# How does a nanobody fit a Parcubacteria ABM domain?

The target is an ABM domain-containing protein from the Parcubacteria group; the sequence may cover only one domain.

Target sequence: MIHKLAQFTVREGKLDSAESAIRAFVSAVKASEPDTVIYAAFKKPDGYSFVHIMSFRDEEAERRHRLSEHAKLFTSALYPLCVEPPSFVDLALIGSNTDSIV

The site is a largely helical surface with an adjoining loop and strand, mixing charged and nonpolar side chains. The binder is a nanobody (VHH) that approaches it with its three CDR loops and part of its framework.

Starting nanobody: QVQLQESGGGLVQAGGSLRLSCAASGSIDDGFVWTWYRQAPGKQREWVATMNALGKPTYASSVEGRFTLSRDNAKNTVYLQMNSLKPEDTAVYYCNLADYSDQYWGQGTQVTVSS

Folding the sequences together gives this model.
């Protein structure tokens, strides 16, 4: 199981376009990626900063996710709207109240 | 690993032109997005233009109609043609190459537009 966190901040005046791109991307992940166990997109209280949390069954699931057509569309739509490109970090699971990400 | 090299910056008079280049060395997977940013002294970094994975350019409103992106896939290089330059275009210009989770930055090239 591979766990990642993405963070980014959207430029002023670009929130509607960014949130539209995020919603479309999450829908595509839900429809097309059975081996992406978690993809959750959150907005922070400042209204401009976002956190995406994701869990992939294995390395091949992660590779299919990042190389997918819908990921290319999302990167192309979102990244110009950000102050700088999103940052990604790997996470190690310490514990979970659900078995789905173990 | 990918390394980016910007070139083409310099000093130019207002109304003049420059062409910036960003060449990538190493292997580039399908789906990379090429972006130019710029940063003037004391200001936040500003998005300038993006070439998406399908080769379609988009531009910030401040440069649209004056700047043109193009790509040479054989050389793994993008170009930013900057025409009708203004003093407010003075900045360090940075090339960024990103896919979903990986990104690479150039060291920047200085563009100075004098009145």

Every structure here, and every gain, loss or tie, is computed rather than measured. Numbering is sequential along each chain, not by an antibody scheme. All mutations are in the binder, and each variant is built on and compared with the incumbent, the best design so far.

## 1. What does A53P do in CDR2?

Prediction: A53P is predicted to be deleterious. Ala53 only grazes target Ser76, and with proline the nanobody has no reliable modelled placement. The light original contact does not explain why. The starting design stays.

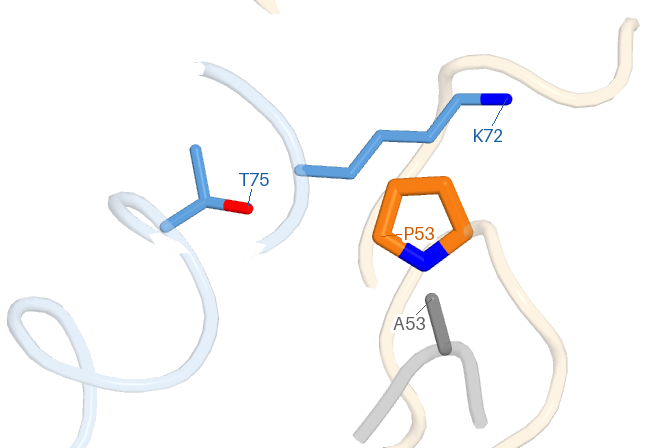
A53P beside target Lys72 and Thr75, with the old side chain gray, the new one orange and target residues blue. Only one of the repeated predictions is pictured each time, with dashes for its possible hydrogen bonds; the text goes by what most predictions agree on, which may be fewer bonds.

## 2. How does T50I+Y100N fare?

Prediction: T50I+Y100N is predicted to destabilize the complex and is dropped. In CDR2, Thr50 rests on target Pro80. In CDR3, Tyr100 lies among target Phe25, Phe74 and Phe88 and hydrogen-bonds to Tyr39 and His65. Small, polar asparagine may suit those rings poorly, but the variant's pose is uncertain and either mutation could be responsible.

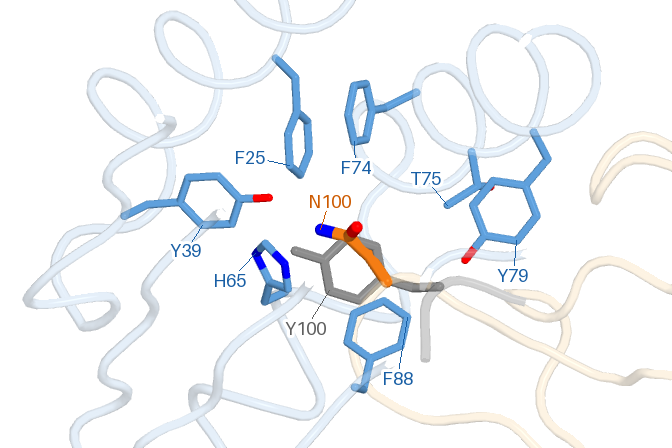
Y100N with target Phe25, Tyr39, His65, Phe74 and Phe88.

## 3. What follows from T50M+S101R?

Prediction: T50M+S101R is predicted to be deleterious, so the incumbent stays. Binder Thr50 and Ser101 sit against target Pro80 and Phe88, respectively. Both replacements are longer, and arginine brings positive charge near target Arg66. Crowding or repulsion is plausible, though no trustworthy pose shows either.

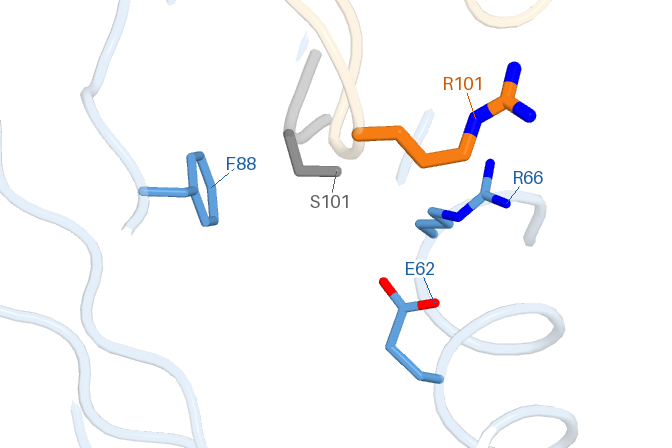
S101R laid onto the earlier design's pose, with target Glu62, Arg66 and Phe88.

## 4. What is the effect of T50H+Y100P?

Prediction: A destabilized complex is predicted for T50H+Y100P, which is set aside. Histidine enlarges the side chain facing target Pro80, while proline removes Tyr100's ring and restricts the CDR3 backbone. No clear binding arrangement emerges, and their effects cannot be separated.

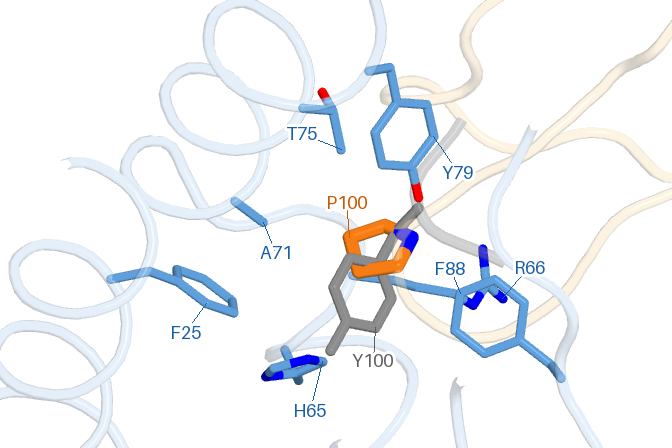
Y100P with target Phe25, His65, Arg66, Tyr79 and Phe88.

## 5. What do the rings of D29F+N52Y do?

Prediction: D29F+N52Y is predicted to be deleterious and is not kept. Asp29 in CDR1 has no lasting contact here, while Asn52 in CDR2 lies against target Ser76. Tyrosine may be too bulky there, or phenylalanine may disturb CDR1; the pose is too uncertain to say.

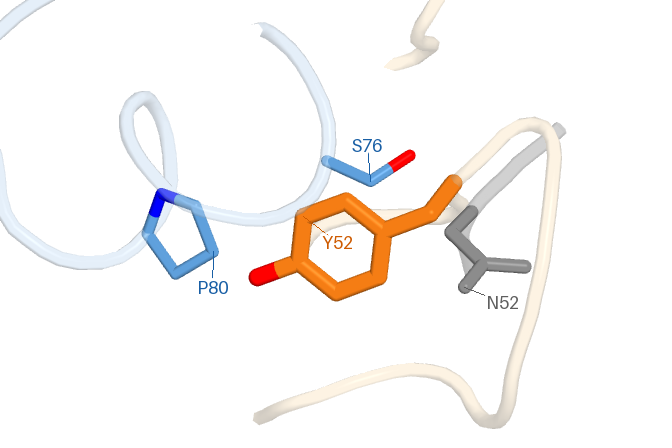
N52Y with target Ser76 and Pro80.

## 6. How does CDR3 respond to Y100H+S101P?

Prediction: Y100H+S101P is predicted to destabilize the complex, leaving the incumbent in place. Histidine cannot match tyrosine's reach toward target Tyr39, and proline replaces the serine against target Phe88. With the docking unresolved, an altered loop shape is only one possible cause.

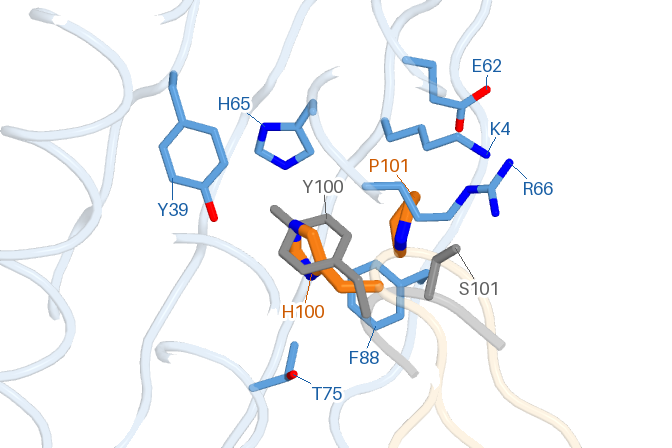
Y100H+S101P with target Lys4, Tyr39, Glu62, His65, Arg66 and Phe88.

## 7. What happens with D30S+A98G?

Prediction: The predicted effect of D30S+A98G is deleterious, and the starting design remains. Serine removes CDR1's charge pairing with target Lys72, and glycine removes the CDR3 methyl group against target Tyr79. Either loss might explain why the variant finds no dependable pose.

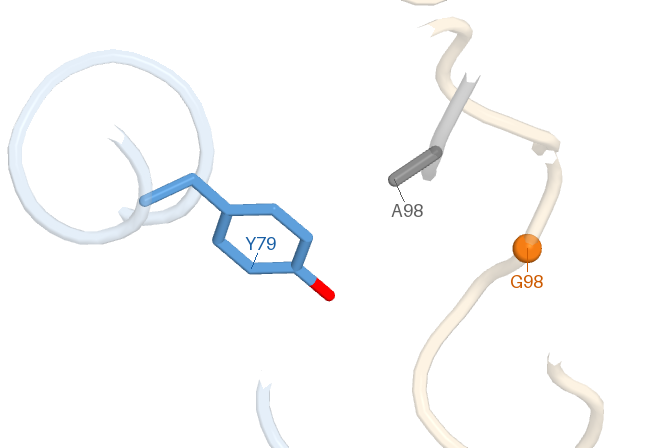
A98G with target Tyr79.

## 8. What does Y100V do alone?

Prediction: Y100V is predicted to be beneficial and becomes the incumbent. Valine gives up tyrosine's hydrogen bonds and aromatic neighbors, touching target Arg66 and Ala71 instead. Binder Ser101 leaves target Phe88, but CDR1 gains: Asp29 forms a salt bridge with target Arg66 and touches Leu67, and Val33 reaches target Tyr79. A compact, nonpolar side chain may let the loops settle better.

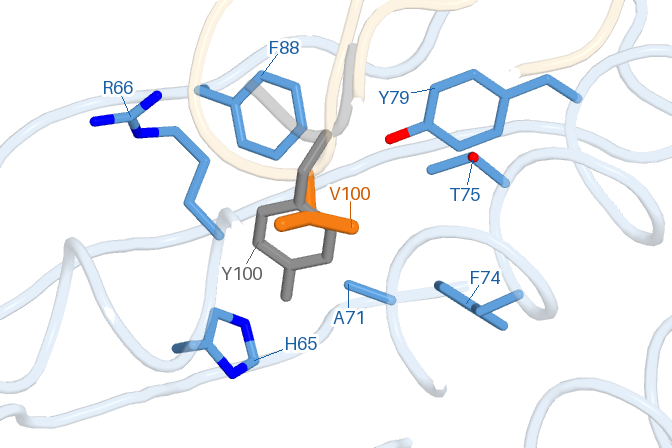
Y100V with target His65, Arg66, Ala71, Phe74, Tyr79 and Phe88.

## 9. How does CDR2 respond to N52D+L54Y?

Prediction: N52D+L54Y is predicted to stabilize the complex greatly, and both mutations carry forward. Asp52 keeps asparagine's contact with target Ser76. Where Leu54 merely brushed target Leu73, Tyr54 lies across Glu69, Lys72, Leu73 and Ser76 and hydrogen-bonds to Glu69. A hydroxyl-tipped ring seems suited to this partly polar helix face, though neither mutation is tested alone. Binder Ser101 loses a hydrogen bond to target Glu62.

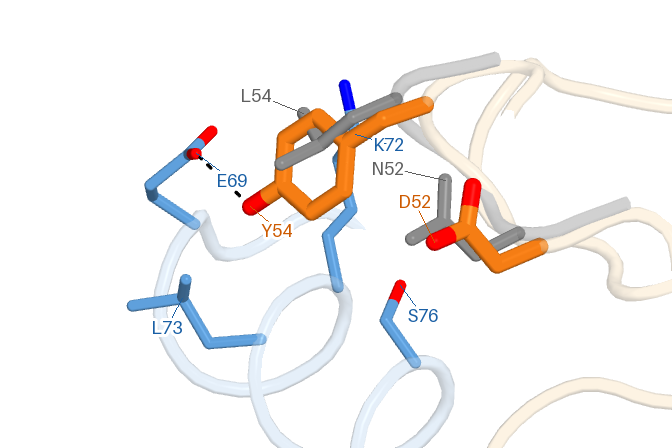
N52D+L54Y with target Glu69, Lys72, Leu73 and Ser76.

## 10. What comes of Y54D+V100Y?

Prediction: Y54D+V100Y is predicted to be strongly deleterious and is discarded. Asp54 loses the ring's hold on the helix and may be repelled by target Glu69. Tyr100 regains its aromatic neighbors, but binder Ala53 leaves target Lys72, Asp99 stops packing against target Arg66, and Ser101 loses its backbone hydrogen bond to target Lys4. Both mutations may contribute.

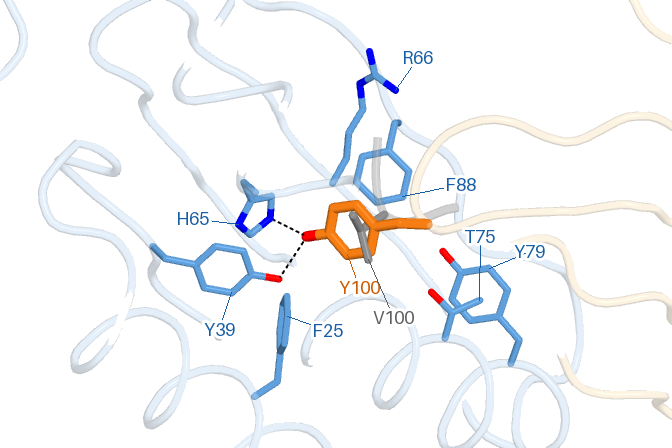
V100Y with target Phe25, Tyr39, His65, Arg66, Tyr79 and Phe88.

## 11. What does S101G change?

Prediction: S101G is predicted to be neutral, so serine stays. Ser101 bonds through its backbone to target Lys4 and touches Arg66; glycine only skims them. Target Arg66 also loses contacts with binder Asp29 and Asp99 but pairs with binder Asp102, which may compensate.

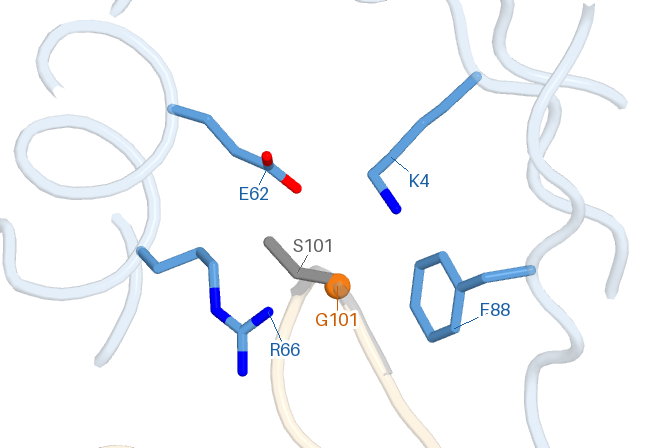
S101G with target Lys4, Glu62, Arg66 and Phe88.

## 12. How does G31A+A53P fare?

Prediction: G31A+A53P is predicted to stabilize the complex and becomes the incumbent. Ala31 in CDR1, like glycine, makes only glancing contacts. Pro53 keeps alanine's contact with target Lys72 and adds Ser76. Hydrogen bonds form from binder Asp52 to target Ser76 and from binder Ser101 to target Glu62. A53P alone was predicted to harm the starting design, so its effect may depend on the remodelled loops or on Ala31.

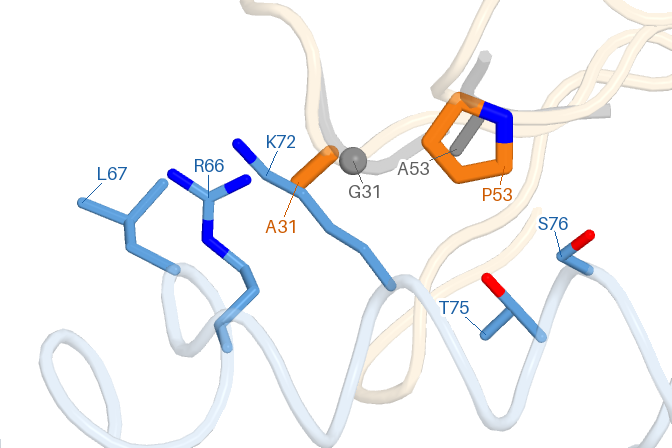
G31A+A53P with target Arg66, Leu67, Lys72, Thr75 and Ser76.

## 13. What does V33P do in CDR1?

Prediction: Strong destabilization is predicted for V33P, and valine stays. Proline touches the same target residues, Thr75 and Tyr79, so local contacts do not explain the loss. CDR3 changes, however: Ala98 leaves target Tyr79, and Val100 trades target Arg66 for Phe25 and His65. Proline may distort the backbone supporting that loop.

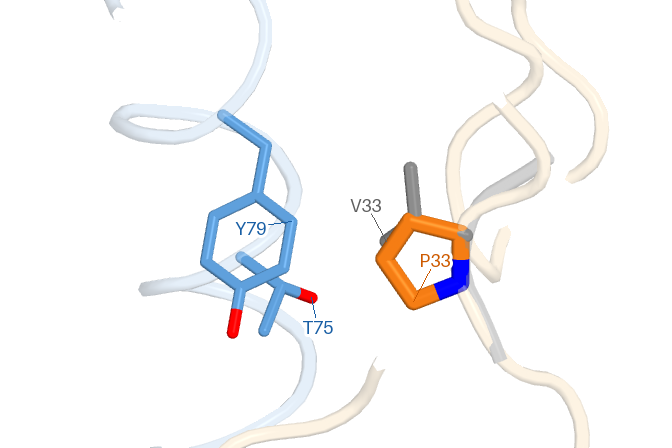
V33P with target Thr75 and Tyr79.

## 14. What is the effect of F32I+V100Y?

Prediction: F32I+V100Y is predicted to be highly deleterious and is dropped. Ile32 in CDR1 loses phenylalanine's faint contact with target Arg66. Tyr100 again reaches the target's aromatic residues, while the salt bridges from binder Asp30 to target Lys72 and binder Asp99 to target Arg66 disappear. Tyrosine may cost more elsewhere than it gains locally, though F32I could share the blame.

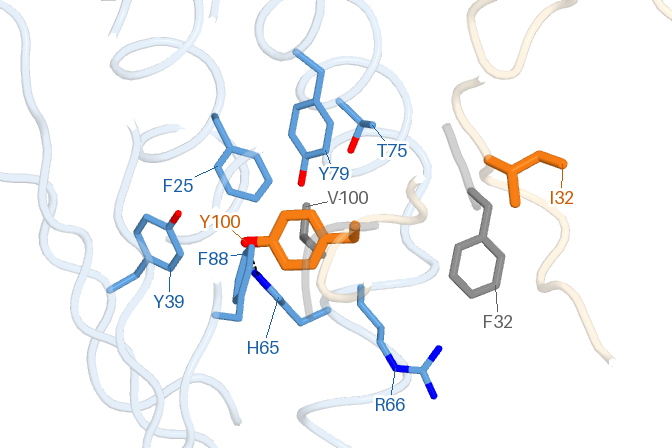
V100Y, from F32I+V100Y, with target Phe25, Tyr39, His65, Arg66, Tyr79 and Phe88.

## 15. What follows from P53F?

Prediction: P53F is predicted to destabilize the complex severely, so proline remains. Phenylalanine still touches target Lys72 but not Ser76. Neighboring Tyr54 loses both, and binder Val33 leaves target Tyr79. The bulky ring probably pushes CDR2 out of its fit against the helix.

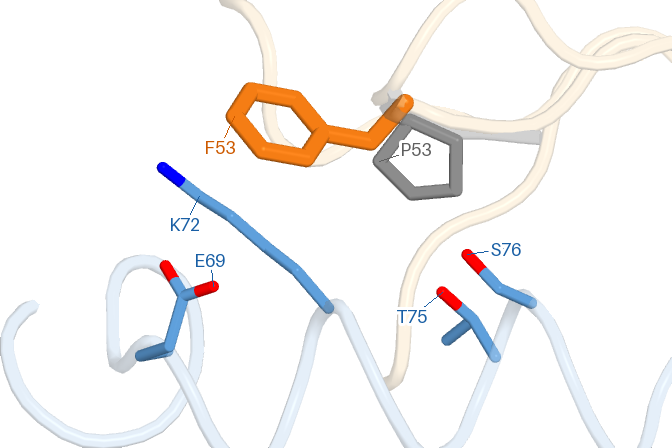
P53F with target Glu69, Lys72, Thr75 and Ser76.

## 16. What does Q103N change in CDR3?

Prediction: Q103N is predicted to make little difference and is not adopted. The shorter amide loses glutamine's packing against target Pro85 but keeps its hydrogen bond to the Pro86 backbone, which may be enough.

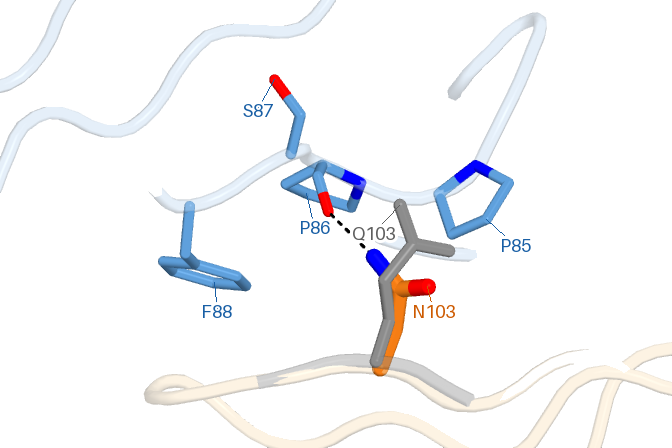
Q103N with target Pro85, Pro86, Ser87 and Phe88.

## 17. How does CDR1 respond to D30F+A31E?

Prediction: A neutral effect is predicted for D30F+A31E, and the incumbent stands. Phe30 gives up the salt bridge to target Lys72 and lies against Arg63, Arg66 and Leu67, while Glu31 takes over that bridge. Binder Asp29 loses its pairing with target Arg66, and binder Asp102 gains one with target Lys4. The exchanges appear to balance.

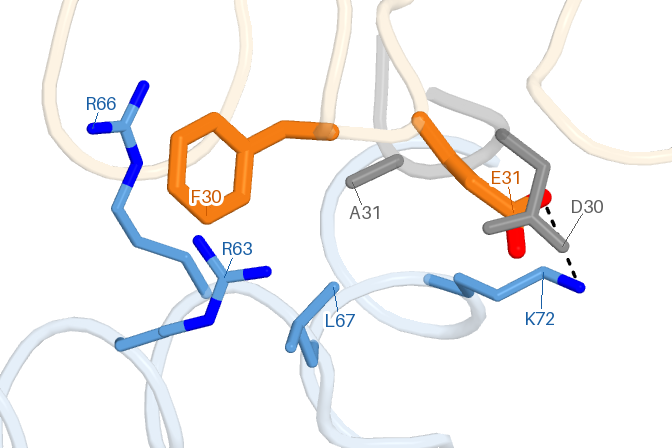
D30F+A31E with target Arg63, Arg66, Leu67 and Lys72, the old binder laid onto the new pose.

## Which design comes out best?

Variant 12 does, carrying G31A+N52D+A53P+L54Y+Y100V. It is predicted to be far better than the start, with a confidently modelled interface.

Final nanobody: QVQLQESGGGLVQAGGSLRLSCAASGSIDDAFVWTWYRQAPGKQREWVATMDPYGKPTYASSVEGRFTLSRDNAKNTVYLQMNSLKPEDTAVYYCNLADVSDQYWGQGTQVTVSS

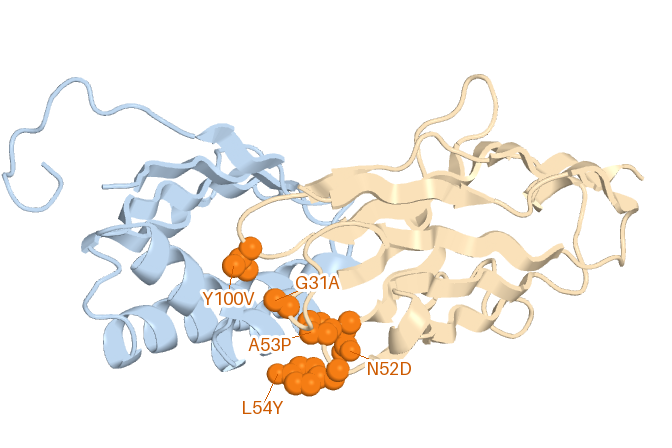
The final complex, with the target pale blue, the binder pale orange and side chains that differ from the start as orange spheres.

## What does this target want from a binder?

The predictions favor a CDR2 fitted closely to the target helix from Glu69 to Ser76: aspartate at 52 to hydrogen-bond with Ser76, compact proline at 53 in this setting, and tyrosine at 54 to cover the helix and bond to Glu69.

They also favor acidic partners for the target's basic residues. Binder Asp29 and Asp99 pair with Arg66, and Asp30 with Lys72, although Glu31 can take that role alongside Phe30. Small nonpolar side chains suit binder positions 33 and 98, against target Tyr79, and valine is preferred at 100, against target Arg66 and Ala71.

Binder Tyr37, Trp47, Thr50 and Trp105 cover the area around target Pro80 and Pro85, though none is tested alone. Position 101 tolerates glycine, and 103 takes either amide.

The predictions argue against proline at 33, phenylalanine at 53 and tyrosine at 100, despite that tyrosine's extensive contacts. Larger residues at 50 or 52 and aspartate at 54 are also suspect, but only on the evidence of paired mutations.